Reading a Mixed Site: Helix Swaps on a Small Binder for a DUF3006 Protein

The target is a DUF3006 domain-containing protein from Bacillus, and the binder is a minibinder of 79 residues. What does this site ask of a partner? It mixes three demands. Acidic D6, D7 and E35 lie near nonpolar Y4, I5 and V8. Basic R24, K26 and K55 lie near P27 and F51. The target's strands also expose backbone that wants hydrogen-bonding partners. A binder must therefore supply charge, grease and polarity, each in its place. Every structure and every binding outcome here is computed; none is measured.

Target sequence: MNVYIDDVSIEYIEVTRMGDKELRLKPTDAVVRYELIKGDNCLSGKLSIPFDEYKEMKHEDLINKIQANLF

Starting binder sequence: GSEEWEEFVKKIEELLKLVSSNELSEEGIREAKRLLREMYEQAKKMSPEEREELQEIIFDLQKHFYQAIDNLDEEEWIS

Co-folded model of the target and the binder:
Amino acid sequence: MNVYIDDVSIEYIEVTRMGDKELRLKPTDAVVRYELIKGDNCLSGKLSIPFDEYKEMKHEDLINKIQANLF
Amino acid sequence: GSEEWEEFVKKIEELLKLVSSNELSEEGIREAKRLLREMYEQAKKMSPEEREELQEIIFDLQKHFYQAIDNLDEEEWIS
Repeated sequence: MNVYIDDVSIEYIEVTRMGDKELRLKPTDAVVRYELIKGDNCLSGKLSIPFDEYKEMKHEDLINKIQANLF
Repeated sequence: GSEEWEEFVKKIEELLKLVSSNELSEEGIREAKRLLREMYEQAKKMSPEEREELQEIIFDLQKHFYQAIDNLDEEEWIS
């Protein structure tokens, strides 16, 4: 069974700092869309990961996380 | 083949320019999102082995881009 990533969309919020009225963008989540392919069978899925976790991951870690969530 | 690969490399170059130009604006993020989505879509057209390799590259580039945005807060960019 192979896991392929179709898309990773980084979500963010606008934040304002004390004493600074300019808006800043702060990443919050990585929304991962994936496919599971085995022979002719294909299933689609979606997983949301906090950005703080995402930024410490490698591609392999993401694949393993998707596989672990399906057992 | 090689034509699809050249298009993929061109998108990588465009994304790297956004990082280098310090395009941390909302417009820059939208452009980066478009490029990354296109790269994932392009990877779907490749062989399974190539798709796996390209997705790892895309993952690293995306992380690099958004880490640059996140690091602004880490350095206490409050003035």

The starting binder meets the target mainly through helix 3, with help from helix 2. It is the first parent. Each candidate is compared with the current parent and replaces it only if predicted to bind better.

1. Problem: Would the I69V/D73W candidate, with both swaps on binder helix 3, bind the target better or worse than the parent?
Solution: Better, by prediction, and it becomes the new parent. V69 still touches target P27, as I69 does. D73 forms a salt bridge with target R24; W73 gives that up, lies against V15, R24, L25 and K26, and hydrogen-bonds to the backbone of L25. The large aromatic surface may repay the lost charge pair, though the two swaps come together and neither can claim the gain.

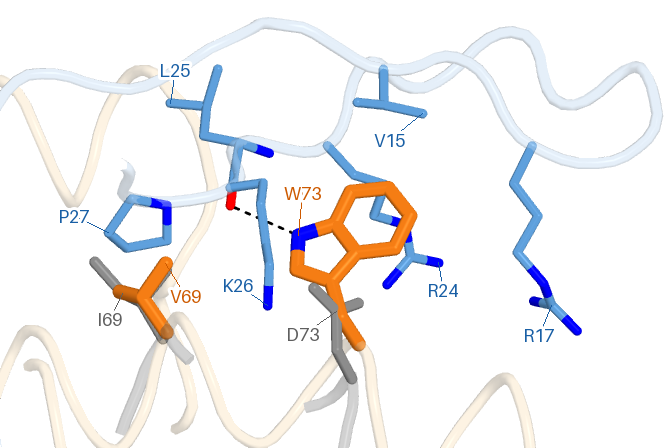
I69V and D73W near target residues V15, R17, R24, L25, K26 and P27, with the old side chains in gray, the new ones in orange and the target in blue. Here and below, any dashes link polar atoms that lie close in one sampled model; the description keeps to bonds found in a majority of the models.

2. Problem: How should the E26L/R51P/E56D candidate, with one swap on helix 2 and two on helix 3, be ranked against the parent in binding the target?
Solution: Far below the parent, in the prediction, so the parent stays. In the parent, R51 contacts target Y4 and pairs with D6 and E35, E56 touches H59, and E26 touches L25 while sitting near the binder's own E14. The model finds no reliable placement for the new candidate, so its contacts cannot be compared. Proline lacks arginine's charge and tends to disrupt helices, which may contribute.

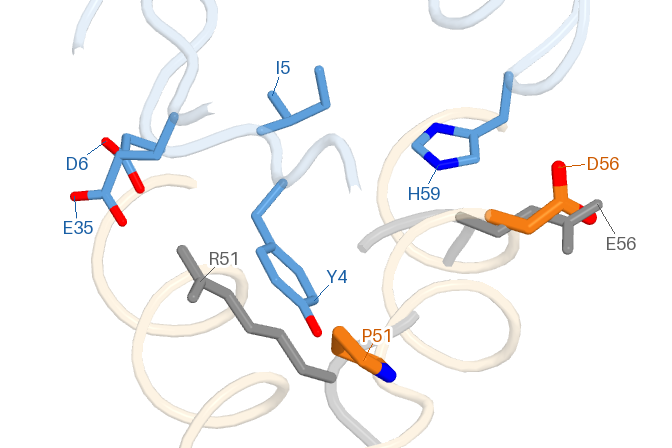
R51P and E56D near target residues Y4, I5, D6, E35 and H59.

3. Problem: True or false: I29Q/D70W, one swap on helix 2 and one on helix 3, strengthens binding to the target?
Solution: False; predicted binding gets much weaker, and the parent is kept. The parent's I29 rests against target Y12 and L25, while D70 pairs with K26 and K55 and touches P27 and F51. Again the modelled complex is too uncertain to show what replaces these contacts. One plausible cost is tryptophan's lack of the negative charge that D70 offers two lysines, but the pair of swaps is not separated.

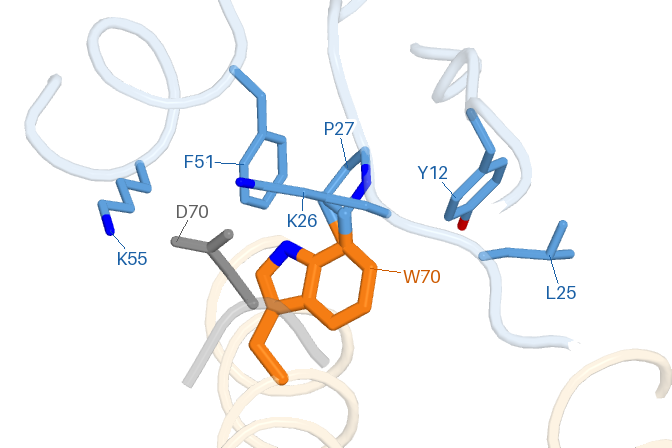
D70W near target residues Y12, L25, K26, P27, F51 and K55.

4. Problem: Is this binder improved by R51Y/Y66L, two swaps on helix 3?
Solution: It appears not; binding is predicted to worsen greatly, and the parent stands. R51 pairs with target D6 and E35 and contacts Y4; Y66 lies against I10 and F51. No dependable arrangement emerges for Y51 or L66. Tyrosine cannot replace arginine's positive charge beside two acids, a likely part of the loss, but leucine's share is unknown.

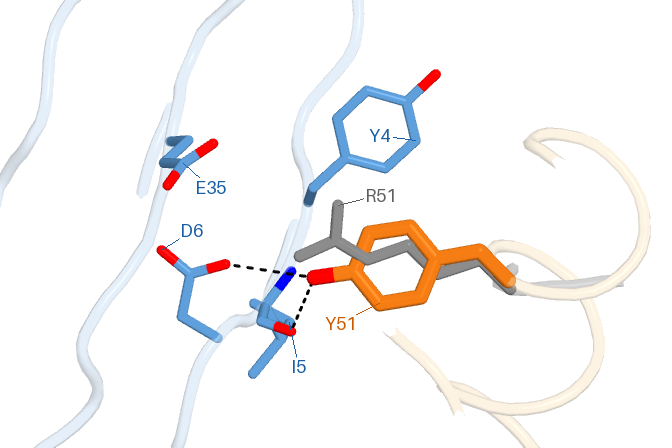
R51Y near target residues Y4, I5, D6 and E35.

5. Problem: Would the E52M/K63V candidate, changed at two places on helix 3, bind the target better or worse than the parent?
Solution: Better, the model predicts, and both swaps carry forward. M52 keeps the contact with target Y4 that E52 makes. V63 still touches Y54 and K55, and the binder's backbone there still hydrogen-bonds to Y54; what disappears is the K63 side chain's hydrogen bond to the backbone of M57. Nearby, F59 gains contact with V8, and D60 a hydrogen bond to the backbone of H59. Methionine's nonpolar chain may suit Y4 better than a charged one, but the swaps share the credit.

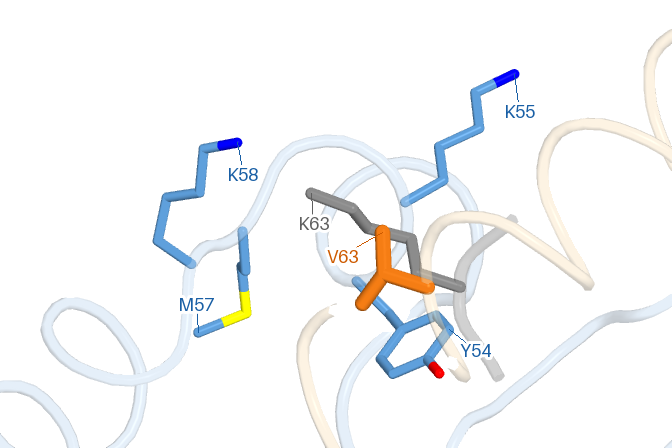
K63V near target residues Y54, K55, M57 and K58.

6. Problem: How should the Q55K/E76A candidate, with swaps on helix 3 and in the loop after it, be ranked against the parent in binding the target?
Solution: Well below the parent, according to the prediction, so nothing carries forward. Q55 touches target Y4 and I5 and hydrogen-bonds to D6 and the backbone of I5. K55 keeps the backbone bond and pairs with D6, but loses the touching contacts. Meanwhile R51 loses its salt bridges with D6 and E35, and A76 lacks E76's salt bridge with R24. A second positive charge near D6 may compete with R51.

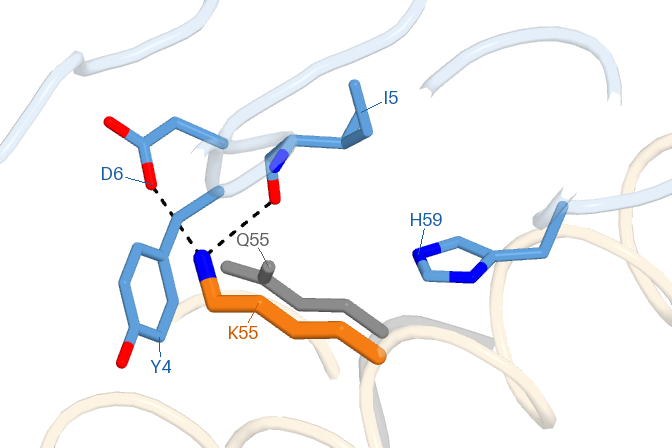
Q55K near target residues Y4, I5, D6 and H59.

7. Problem: True or false: F59Y/D70H, two swaps on helix 3, strengthens binding to the target?
Solution: False; binding is predicted to weaken, and the parent remains. Y59 keeps all of F59's contacts, with target V8, Y54, M57, K58, H59 and L62, and adds a hydrogen bond to the backbone of M57. H70 still touches F51 but loses D70's salt bridge with K55. The contacts do not settle the matter. Tyrosine's added polarity may be costly in a partly nonpolar pocket, even with a new bond.

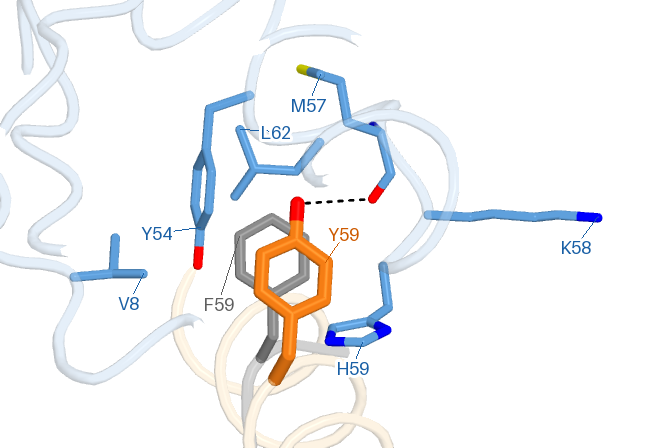
F59Y near target residues V8, Y54, M57, K58, H59 and L62.

8. Problem: Is this binder improved by R51Y/E56P, again on helix 3?
Solution: It appears not; predicted binding worsens, and the parent holds its place. This time the model does place Y51: it touches target Y4 and hydrogen-bonds to the backbone of I5, but R51's salt bridges with D6 and E35 are gone. P56 still touches H59, as E56 does. K44 gains a salt bridge with D6, yet Y40 loses contact with D6 and D7. Losing the charge pairs at 51 may outweigh what tyrosine adds, though proline could also matter.

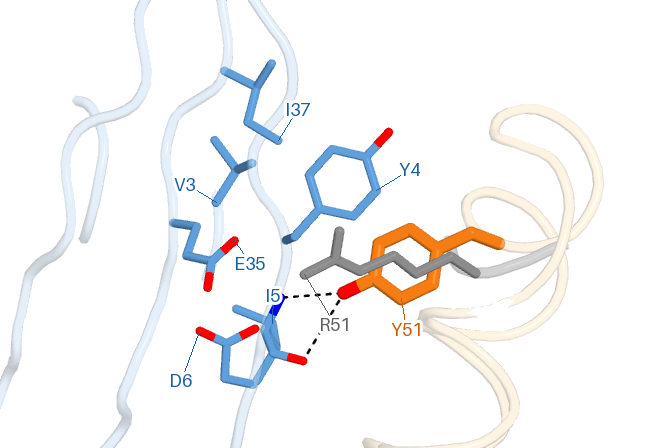
R51Y near target residues V3, Y4, I5, D6, E35 and I37.

9. Problem: Would the Q55N/Y66W/W73A candidate, with three swaps on helix 3, bind the target better or worse than the parent?
Solution: Better, in the prediction, and all three swaps enter the new parent. N55 keeps the hydrogen bond to the backbone of target I5 and contact with I5, but gives up Y4 and D6. W66 reaches Y12 and P27 as well as Y66's partners, I10 and F51. A73 touches only K26, where W73 also covers V15, R24 and L25. The wider aromatic surface at 66 may help, but the swaps are not tested apart.

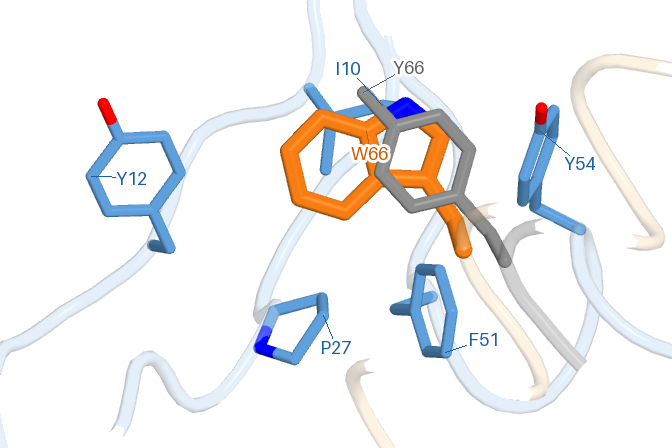
Y66W near target residues I10, Y12, P27, F51 and Y54.

10. Problem: How should the K33M/V69Y candidate, with swaps on helices 2 and 3, be ranked against the parent in binding the target?
Solution: Below the parent, by prediction, so the parent is unchanged. K33 hydrogen-bonds to target Y12; M33 merely touches it. Y69 keeps V69's contacts with L25 and P27 and adds a hydrogen bond to the backbone of L25. Elsewhere, D70 loses its salt bridge with K26 and its contact with P27. Tyrosine is much bulkier than valine and may disturb these neighbors, but K33M could equally contribute.

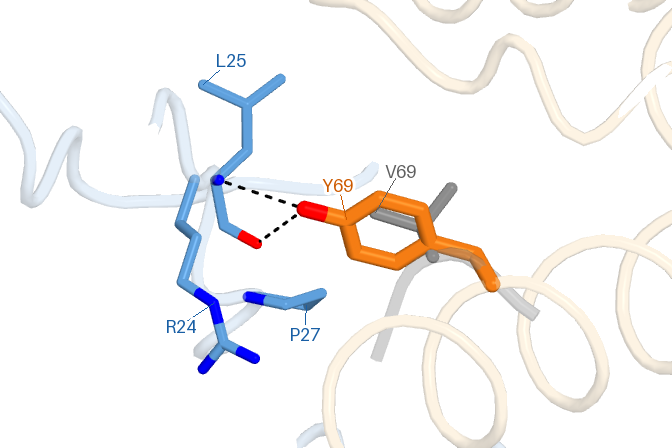
V69Y near target residues R24, L25 and P27.

11. Problem: True or false: E56D/V63Y/D70E, three swaps on helix 3, strengthens binding to the target?
Solution: False; the model predicts much weaker binding, and the parent stays. D56 still touches target H59. Y63 touches K55 but loses Y54, including the backbone hydrogen bond. E70 keeps contact with P27 and F51 and the salt bridge with K55, but loses the one with K26 and comes close to the target's acidic D52. That repulsion between like charges is a likely cost, within a trio that cannot be untangled.

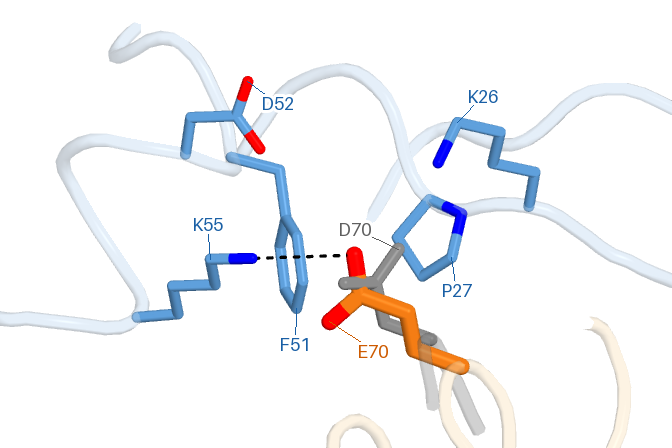
D70E near target residues K26, P27, F51, D52 and K55.

12. Problem: Is this binder improved by Q67L/D70N, both on helix 3?
Solution: It appears not; predicted binding is about the same, and the parent is retained. Q67 hydrogen-bonds to the backbone of target K55, whereas L67 touches K55 instead. N70 trades D70's salt bridges with K26 and K55 for a hydrogen bond to K26, and keeps contact with P27 and F51. The retained contacts may offset the lost charge, but opposing effects of the two swaps could also cancel.

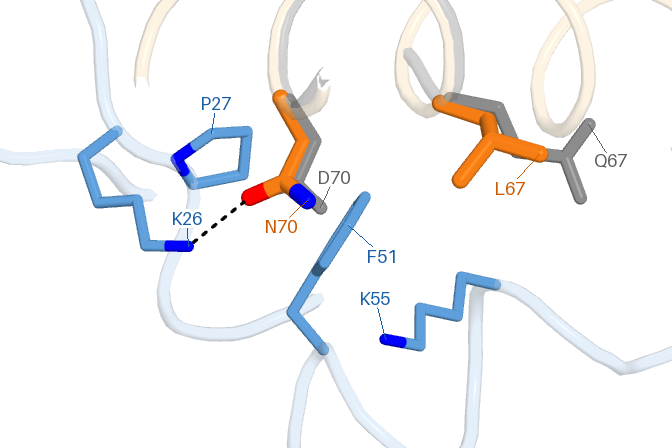
Q67L and D70N near target residues K26, P27, F51 and K55.

13. Problem: Would the R51V/V63A/E76V candidate, with two swaps on helix 3 and one in the following loop, bind the target better or worse than the parent?
Solution: Far worse, as predicted, so the parent survives. None of the three new side chains holds a lasting contact with the target. Gone are R51's salt bridges with D6 and E35 and its contact with Y4, V63's contacts with Y54 and K55, and E76's contact with R17. Valine's lack of charge at 51 probably hurts, but the triple swap hides the individual shares.

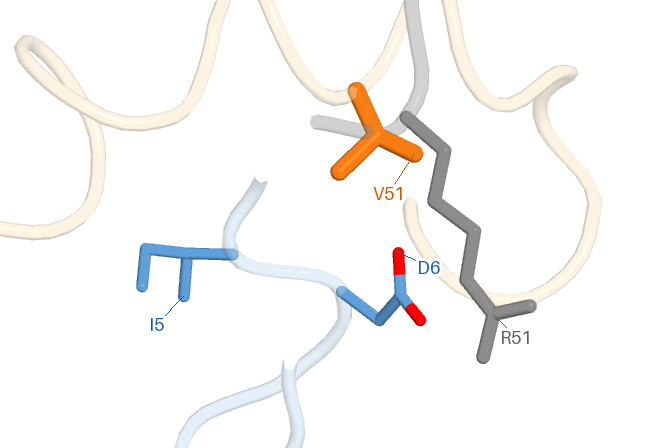
R51V near target residues I5 and D6, with the old binder laid onto the new pose.

14. Problem: How should the F59K/A73Y candidate, changed twice on helix 3, be ranked against the parent in binding the target?
Solution: Below the parent, the prediction says, and the parent is kept. K59 hydrogen-bonds to the backbone of target Y54 and M57 and still touches Y54, M57, H59 and L62, but loses F59's contacts with V8 and K58. Y73 touches R24 and L25 instead of K26. A charged chain may be a poor substitute for an aromatic ring in this pocket, though the swap at 73 may also play a part.

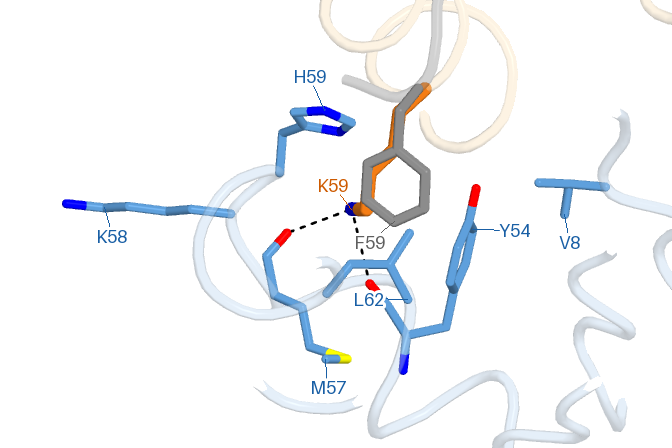
F59K near target residues V8, Y54, M57, K58, H59 and L62.

15. Problem: True or false: Q62V/A73Q, two swaps on helix 3, strengthens binding to the target?
Solution: False; binding is predicted to become much weaker, and the parent remains. Q62 touches target V8 and hydrogen-bonds to its backbone. V62 cannot make that bond, though it touches V8, I10 and Y54. Q73 exchanges A73's contact with K26 for contacts with R24 and L25 and a hydrogen bond to the backbone of L25. Leaving the polar backbone at V8 without its partner may be costly, but the swaps are not isolated.

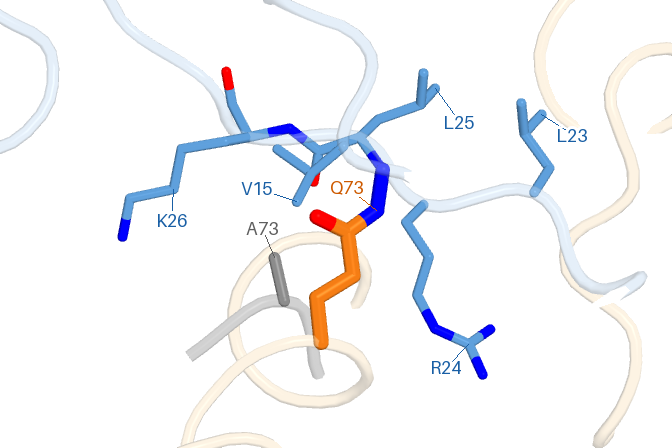
A73Q near target residues V15, L23, R24, L25 and K26.

16. Problem: Is this binder improved by Y40E/E76A, one swap on helix 2 and one in the loop after helix 3?
Solution: It appears not; predicted binding worsens, and the parent stays. Y40 lies against target I5, D6, D7 and V8. E40 loses those contacts, gaining a hydrogen bond to the backbone of V8 but sitting near D7, an acid facing an acid. A76 loses E76's contact with R17. The like charges at 40 are a probable cost, although E76A may add to it.

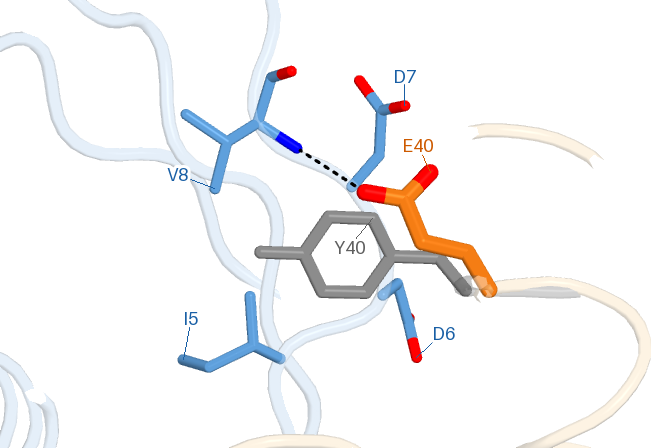
Y40E near target residues I5, D6, D7 and V8.

The overall best is thus the parent formed by Q55N/Y66W/W73A. Relative to the start it carries E52M, Q55N, K63V, Y66W, I69V and D73A, and it is predicted to bind far better.

Final binder sequence: GSEEWEEFVKKIEELLKLVSSNELSEEGIREAKRLLREMYEQAKKMSPEERMELNEIIFDLQVHFWQAVDNLAEEEWIS

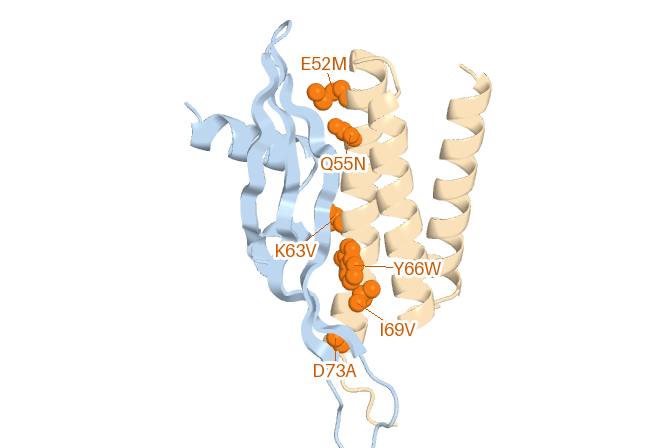
The whole final complex, with the target in pale blue, the binder in pale orange and the side chains that differ from the start as orange spheres.

What, then, does this target want from a binder? Toward the acidic end, the predictions favor a positive charge at 51, facing D6 and E35: proline, tyrosine and valine all appear in weaker candidates, always with other swaps. Nearby, they favor an aromatic at 40 rather than an acid beside D7, nonpolar methionine at 52 over Y4, and a small polar asparagine at 55 for the backbone of I5, rather than lysine.

In the middle, they favor a plain aromatic ring at 59, a backbone-bonding glutamine at 62 and a compact valine at 63. At 66 they favor a broad aromatic, reaching I10, Y12, P27 and F51.

Toward the basic end, they favor compact valine at 69 and aspartate at 70, near K26 and K55. Asparagine at 70 is tolerated alongside Q67L, while tryptophan, histidine and glutamate all appear in losing combinations. Position 73 resists a simple rule: tryptophan and then alanine arrive in improved sets, tyrosine and glutamine in weaker ones.

What should be avoided? Extra acid near D7 or D52, lost charge at 51, and trust in contact counting alone, since several weaker candidates gain hydrogen bonds. Because every candidate combines swaps, these lessons remain predictions about positions, not proof of single effects.